The target is a bacterial tryptophan synthase beta chain-like PALP domain-containing protein.

Target sequence: MELLEDIVGLDVIMCPVGGGGLLSGTAIAAKSMRPKIKVIAVEPANADDASQSFRAGRWLVTEKKFTIADGLRTNIGQPNFEIVQRYVDDIVTVSEEGIVSAMRTIWETMKIVIEPSAAVPYAPIMENKIGIRGKRVGIILTGGNVDLDALPWNL

Starting binder sequence: DDDDDDWRIAVLVIFFGEDGKIDNFIPFIVSDNKIVLFYSDDDDDDFDRAVDFIIRLILAILRQ

Co-folded model of the target and the binder:
């Protein structure tokens, strides 16, 4: 019975990080349901405070650059960072080009039009930063639809 | 009213093959406090368990 439950489910969950609340909640819930699940947080490289803090092992605040993923320019909250240190396996960063490529791929493959911030957790796959072969991957998308007249590949 | 088609959170589950290509995917979209599945006609036991895991995960996230 327990062995069968360990075989089923996600191998990896990809979650965006801005202020860290969604990531913290996702990581706690996922680890409680399947302790071996990998929880990978994703940031734009231009707003990489959580990644820098994670690698340093201490809470840092960084200067932000422009990113098309404007909903993720927020610094990670200090209480959230403490949870992230405990439960998140890695934090990866992605380029602006990777974010746009992810938006386009999700549109073309899955017929879902999403805003740039929502595409961020998929972008590591576009950038070959995550081993995905033979795996079940959950991508946490947040946000809403985008203006179809203002898509970045049409500009 | 303007946001009838808008969503605040979704989970996209992707099944990658050994060649790195997408074998299948399942979007789970939360709209108006409902979880909506855009998938049908699959009765694989592993698939059903993945769906159950994702539904429980979404509910756990929403309770926070």
């Amino acid at each position: 019975m327990e062995l069968l439950e360990d075989i089923v489910g996600l191998d990896v969950i990809m979650c965006p990080v801005g202020g860290g609340g969604l990531l913290s909640g996702t990581a706690i819930a996922a680890k409680s349901m399947r302790p071996k699940i990998k929880v990978i947080a994703v940031e734009p490289a231009n707003a990489d405070d959580a990644s820098q803090s994670f690698r340093a092992g201490r809470w840092l605040v960084t200067e932000k650059k422009f990113t098309i993923a404007d909903g993720l320019r927020t610094n990670i909250g200090q209480p959230n960072f403490e949870i992230v240190q405990r439960y998140v396996d890695d934090i990866v960063t992605v380029s602006e080009e990777g974010i746009v490529s992810a938006m386009r791929t999700i549109w073309e493959t899955m017929k879902i039009v999403i805003e740039p911030s929502a595409a961020v957790p998929y972008a590591p796959i576009m950038e070959n930063k995550i081993g995905i072969r033979g795996k079940r991957v959950g991508i946490i998308l947040t946000g809403g639809n985008v203006d179809l007249d203002a898509l970045p590949w049409n500009l | 009213d303007d946001d009838d088609d808008d969503w605040r959170i979704a989970v996209l589950v992707i099944f990658f093959g050994e060649d790195g290509k997408i074998d299948n995917f399942i979007p789970f979209i939360v709209s108006d406090n409902k979880i909506v599945l855009f998938y049908s006609d699959d009765d694989d036991d592993d698939f059903d368990r993945a769906v159950d895991f994702i539904i429980r995960l979404i509910l756990a996230i929403l309770r926070q």

All structures here are computed, and the effect of each substitution in the binder is judged from those predictions rather than measured.

## Variant 1

L12Y+F15Y+E18K+I22K is predicted to bind far worse than the starting design, which remains the baseline. Originally, binder L12 rests against target M110 and F15 against target R136, while E18's backbone hydrogen bonds to target R133. The variant has no reliable placement, so no single substitution can be blamed.

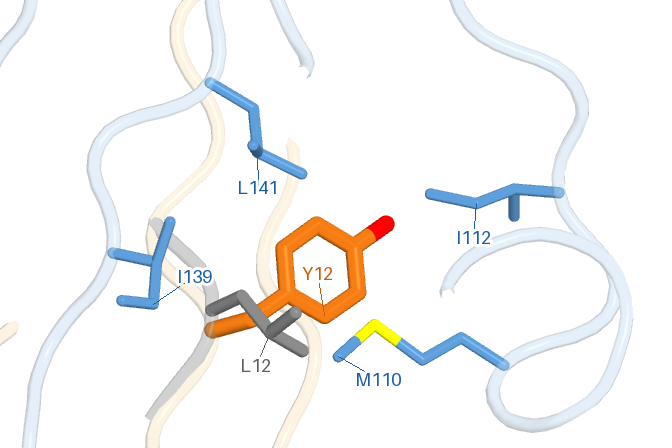
L12Y beside target M110, I112, I139 and L141, with the old side chain gray, the new one orange and target residues blue. In every panel, a dashed line is a polar contact in that particular model; only those that persist from model to model count as bonds in the text.

## Variant 2

I14S makes the binder much less likely to bind, by the model. Binder I14, in the first strand, pairs its backbone with target V137 and lays its side chain against target M110 and Y122. With serine, the complex cannot be placed with confidence, suggesting that this spot needs nonpolar bulk.

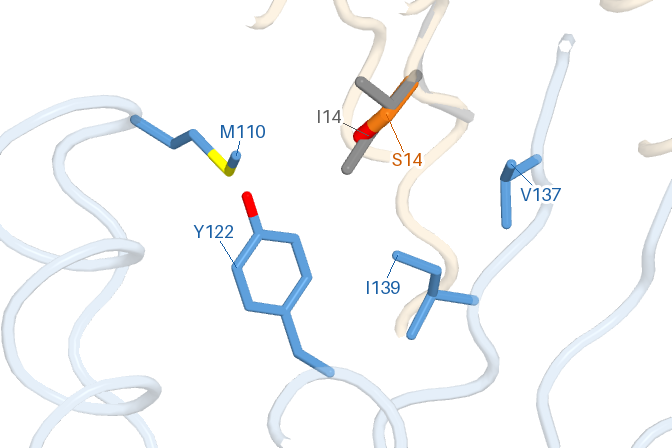
I14S with target M110, Y122, V137 and I139.

## Variant 3

L57V is expected to be a stronger binder and becomes the baseline. On the binder's helix, valine keeps leucine's contacts with target A29, A30 and M33 and adds T26. The shorter side chain may seat better against this target helix. The binder's first strand also adjusts, with A10 reaching target V146 and L12 reaching target Y122 and I139, although V11 and W7 lose contacts.

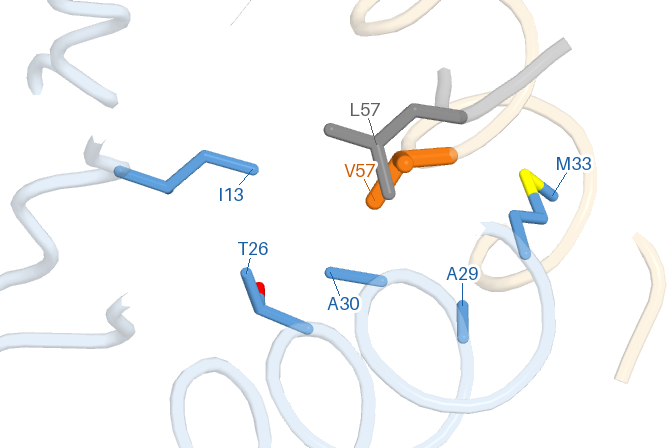
L57V with target T26, A29, A30 and M33.

## Variant 4

I14V+F25Y+F28W+A50I is predicted to bind much worse than the baseline. Binder V14 keeps target M110 but loses Y122, and I50 trades target G9 and L10 for V8 and R136. Y25 adds a hydrogen bond to the backbone of target M110, while position 28 still has no lasting contact. Less bulk at 14 or more at 50 could be responsible, but neither is isolated.

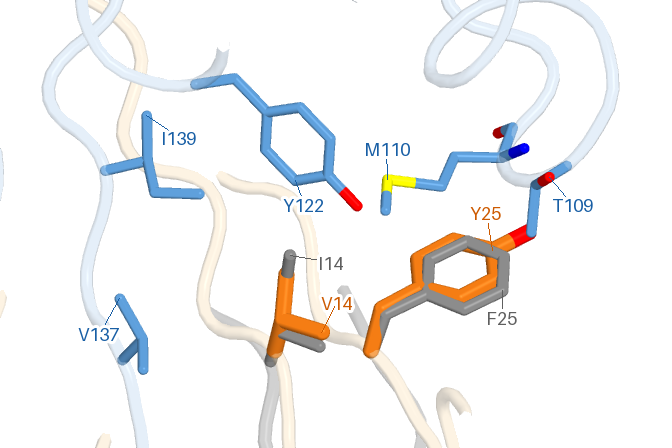
I14V and F25Y with target T109, M110, Y122 and V137.

## Variant 5

L12I leaves predicted binding about the same and is not kept. Isoleucine preserves the backbone hydrogen bond to target I139 and the contact with M110, exchanging side-chain contacts with Y122 and I139 for I106 and L141. This nonpolar patch seems to accept either shape.

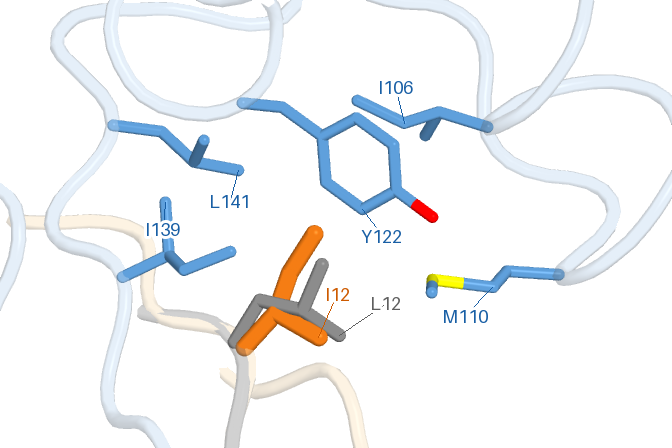
L12I with target I106, M110, Y122, I139 and L141.

## Variant 6

D46E is about as likely to bind as the baseline, by the model, and is set aside. In the binder's helix, aspartate only grazes target G9, whereas the longer glutamate forms a salt bridge with target R136. Exposed charge pairs often gain little over contact with water, which may apply here.

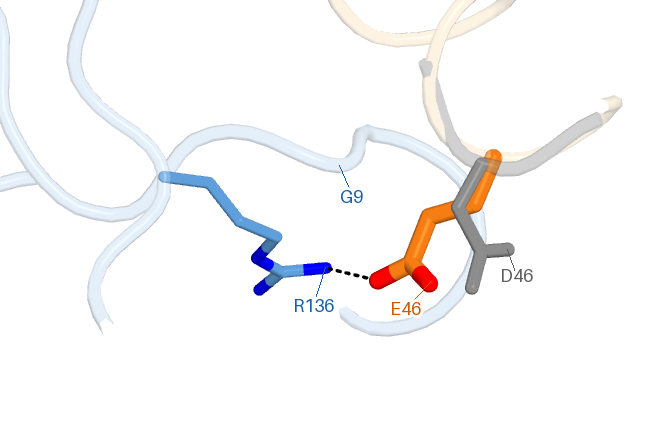
D46E with target G9 and R136.

## Variant 7

G17K+E18I+I54A+V57D is expected to be a far weaker binder. In the baseline, binder G17 and E18 make backbone hydrogen bonds to target G134 and R133, I54 touches target L10 and G138, and V57 lies against the target helix. No dependable complex emerges. A charge facing target A29, A30 and M33 is one plausible cause among several.

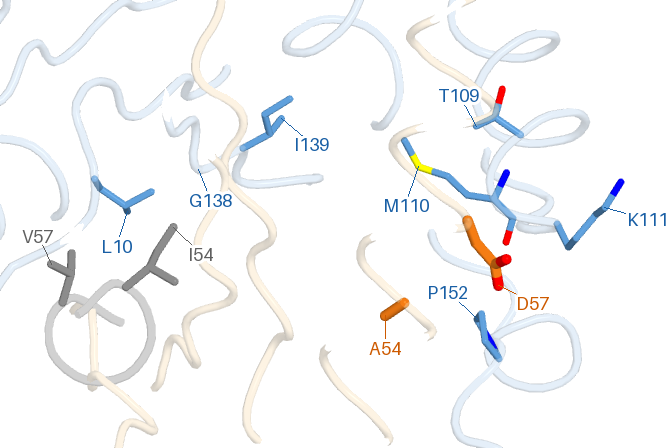
V57D and I54A laid onto the earlier design's pose, with target residues including L10, M110 and G138.

## Variant 8

With F16M+F25W+I58V+I61H, the design is predicted to bind far worse. Binder M16 retains the backbone pairing and target I132, but loses phenylalanine's contacts with target I125 and V137. V58 draws back from target I140, H61 loses target T26, and W25 still meets target M110. Thinner nonpolar packing in several places may add up.

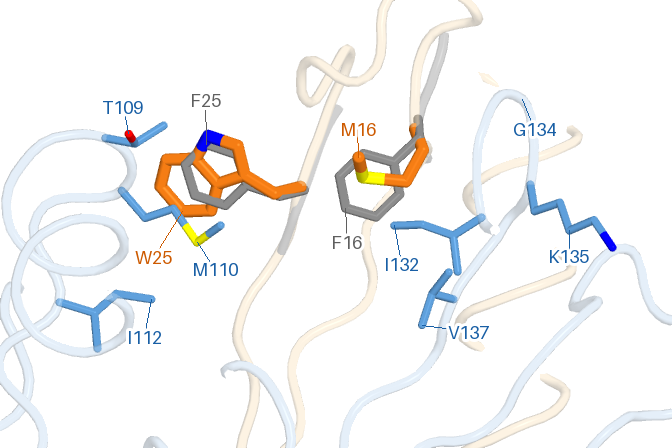
F16M and F25W with target M110, I132, G134, K135 and V137.

## Variant 9

L12I+P27E+L37Y+I61V is expected to bind about as well as the baseline, which stays. Binder I12 again meets target M110 and L141. In the second strand, E27 keeps target I112 and swaps W153 for M110. V61 loses target L22, and position 37 remains without a stable contact. The interface apparently absorbs these changes together.

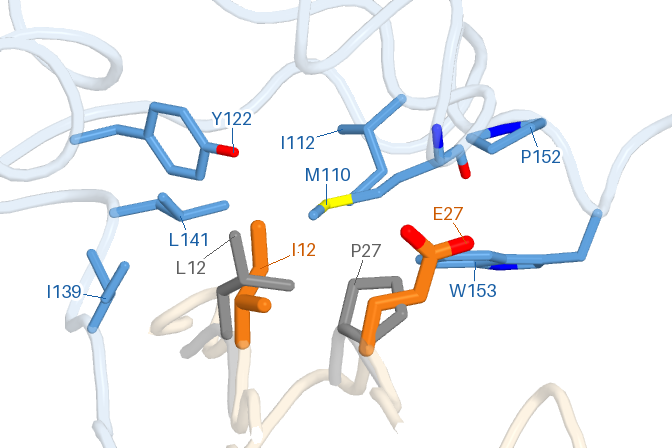
L12I and P27E with target M110, I112, L141 and W153.

## Variant 10

V13L+G20L+A50Q+F53M is much less likely to bind, by the model. Binder V13 and G20 only skim the target, but A50 sits against target G9 and L10, and F53 spans target V8, L10, A30, M33, R34 and I37. The variant's position is uncertain. Losing that broad aromatic contact is a reasonable suspect, though it is not tested alone.

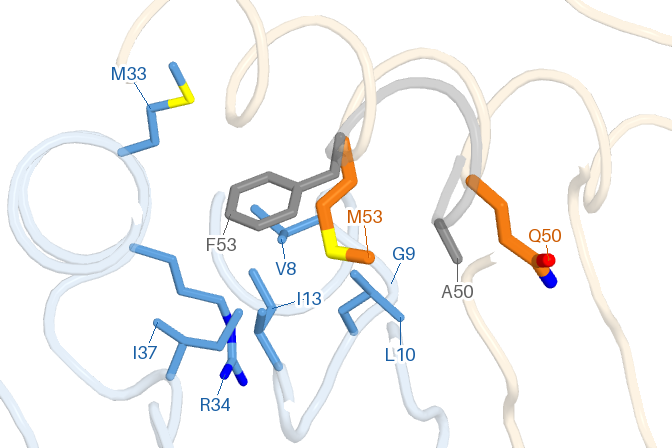
F53M and A50Q laid onto the earlier design's pose, with target G9, L10, M33, R34 and I37.

## Variant 11

I61V alone makes little difference to predicted binding and is not carried forward. Near the end of the binder's helix, valine keeps target G25 and T26 but no longer reaches L22, so that contact appears dispensable.

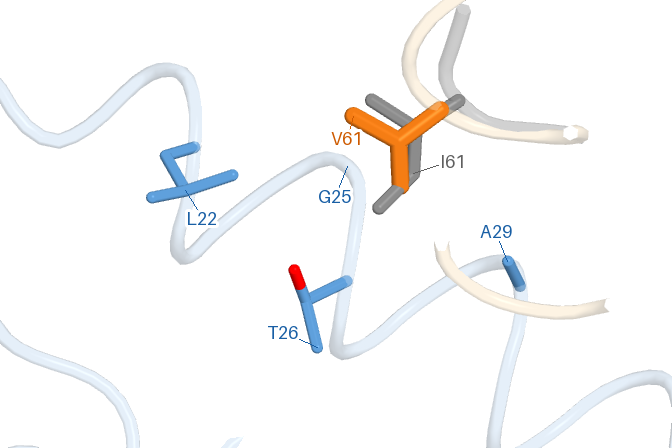
I61V with target L22, G25, T26 and A29.

## Variant 12

A60V is predicted to bind no better or worse, and the baseline stands. Alanine brushes target A29 and M33, while valine settles against A29. Elsewhere, binder I14 loses target M110, which may offset any benefit.

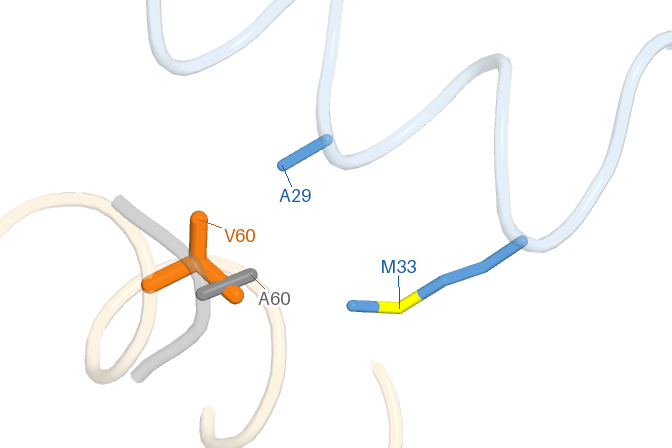
A60V with target A29 and M33.

## Variant 13

R56V is expected to be a much weaker binder. Both side chains touch target M33, so the local contact does not explain the drop. Binder A10, L12 and A50 lose contacts while V11 and V13 gain some, hinting at a wider shift. Valine also suits helices less well than arginine, although it is favored next door at 57.

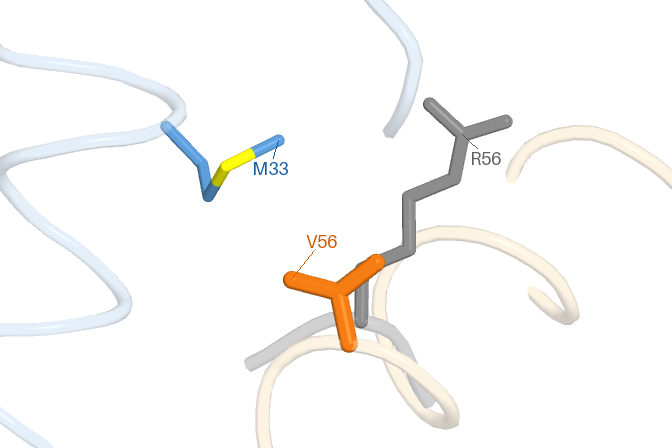
R56V with target M33.

## Variant 14

I22Y is predicted to bind far worse. This binder loop residue lightly contacts target T109, M110 and Y122, and tyrosine retains only a glancing touch on T109. The ring may fit poorly or disturb the loop, but such faint contacts hardly account for the loss.

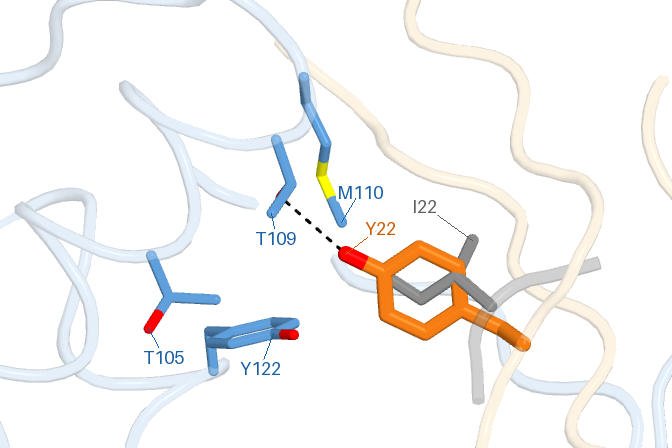
I22Y with target T105, T109, M110 and Y122.

## Variant 15

W7P+L12I+I14L+I54L is more likely to bind, by the model, and all four substitutions join L57V in the new baseline. Binder I12 meets target M110 and L141, while L14 keeps target Y122 and trades M110 for I139, which position 12's side chain has vacated. L54 holds target L10 but loses G138, and position 7 has no lasting contact before or after. Because L12I alone changes little, the gain probably involves the others, perhaps through complementary packing at 12 and 14.

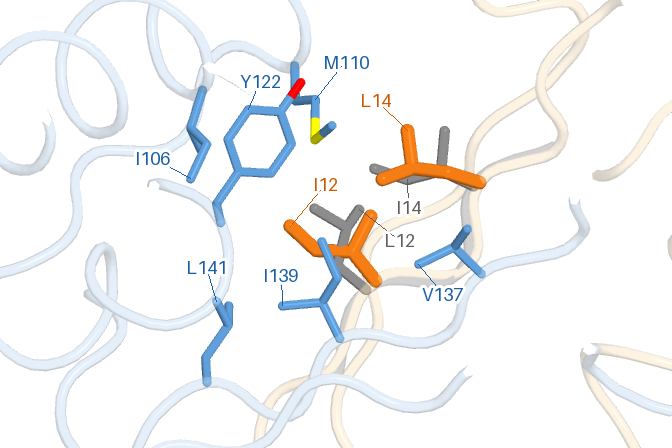
L12I and I14L with target M110, Y122, V137, I139 and L141.

## Variant 16

F25Y is predicted to bind about as well as the new baseline and is not adopted. The ring stays against target T109 and M110, and its hydroxyl adds a hydrogen bond to T109's backbone. That bond may merely replace one with water.

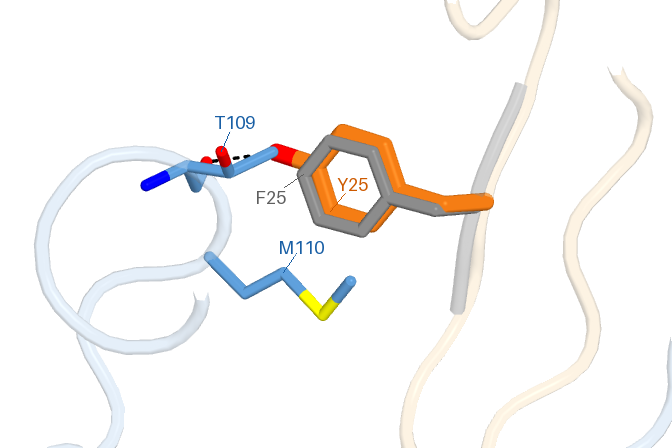
F25Y with target T109 and M110.

## Variant 17

D4N leaves the design about equally likely to bind, by the model, so the baseline holds. Neither residue engages the target consistently from the binder's acidic N-terminal tail, and this one charge seems unimportant.

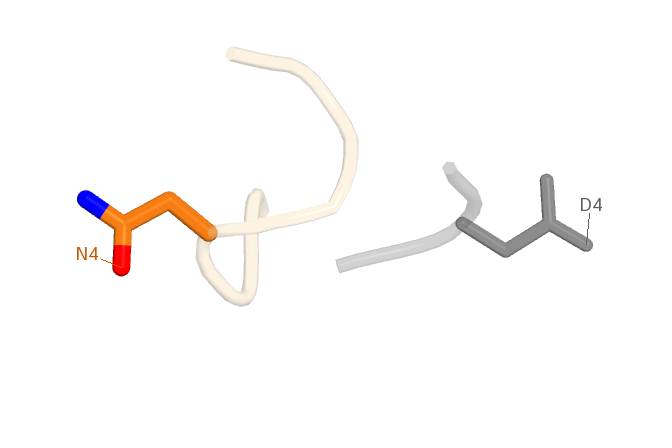
D4N, with the old binder laid onto the new pose and no target residue close enough to draw.

## Variant 18

A10Y+F16E+R56W+I61S is expected to be a far weaker binder. Binder Y10 reaches target I112 and I114 but loses V146. E16 forms a salt bridge with target R133, giving up I125, V137 and the backbone bond to K135, and neighboring binder G17 and E18 lose their hydrogen bonds too. W56 scarcely meets target M33, while S61 hydrogen bonds to the backbone of target L22 and T26. The new polar contacts seemingly cannot offset the lost packing and strand pairing.

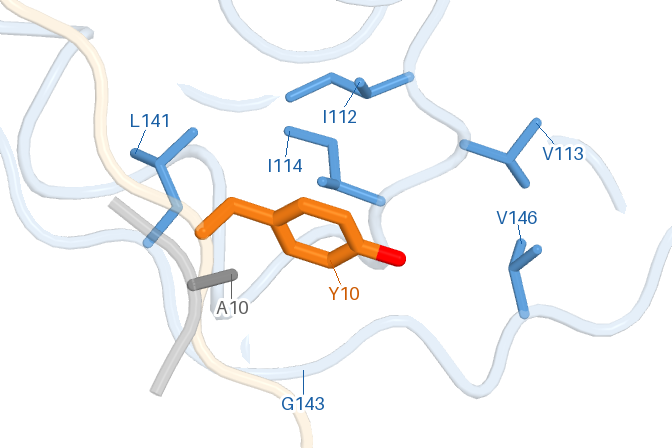
A10Y with target I112, I114, L141 and V146.

## Variant 19

V57Y is predicted to bind much worse and is discarded. Valine touches target A30 in this baseline, and tyrosine adds I13 and M33. However, binder A50 loses target L10, and F53 loses target R34 and I37. The large ring probably displaces the binder's helix, consistent with valine outdoing leucine here.

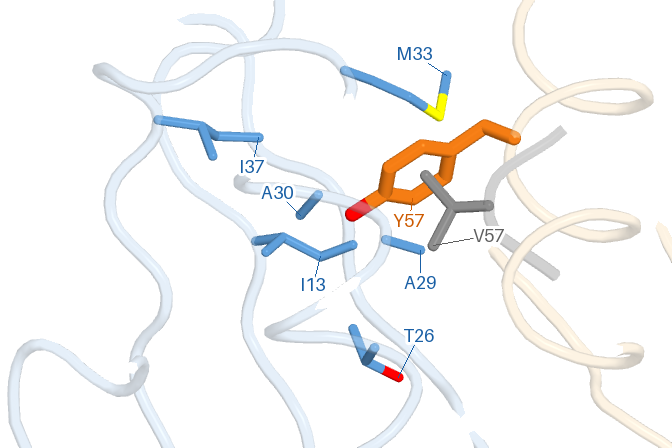
V57Y with target I13, A30, M33 and I37.

## The final design

The best design is variant 15, carrying W7P+L12I+I14L+I54L+L57V. It is predicted to bind far better than the start, with a confidently modelled interface.

Final binder sequence: DDDDDDPRIAVIVLFFGEDGKIDNFIPFIVSDNKIVLFYSDDDDDDFDRAVDFLIRVILAILRQ

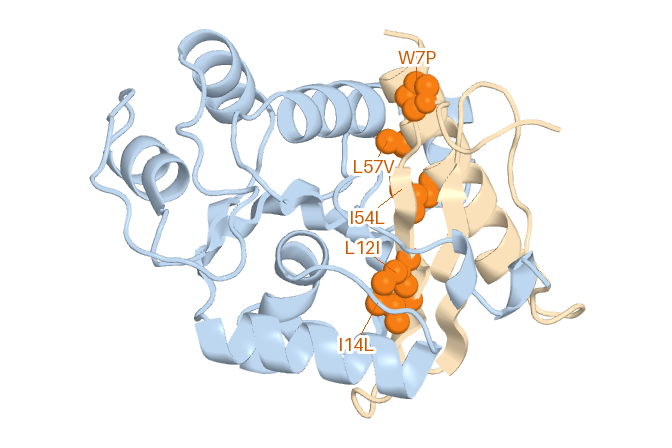
The final complex, with the target pale blue, the binder pale orange and side chains that differ from the start as orange spheres.

The predictions favor a binder strand that pairs with the target's, through backbone hydrogen bonds from binder positions 10, 12, 14, 16 and 17 to target L141, I139, V137, K135 and G134. Leucine or isoleucine suits 12 and 14, around target M110, Y122 and I139, whereas serine at 14 is strongly disfavored. Phenylalanine at 16 covers target I125, I132 and V137, and either phenylalanine or tyrosine serves at 25, against target T109 and M110.

On the binder's helix, the favored design has alanine at 50, phenylalanine at 53 and leucine at 54 around target L10. Position 57 prefers a compact valine against target A30, and 61 accepts isoleucine or valine beside target G25 and T26. The residues at 16, 50, 53 and 54 are only changed in combination, so their individual importance is less certain.

The predictions argue against tyrosine at 22 or 57 and valine at 56, and show no clear reward for an added salt bridge at 46 or hydrogen bond at 25. Above all, they favor intact strand pairing and nonpolar side chains sized to their sites.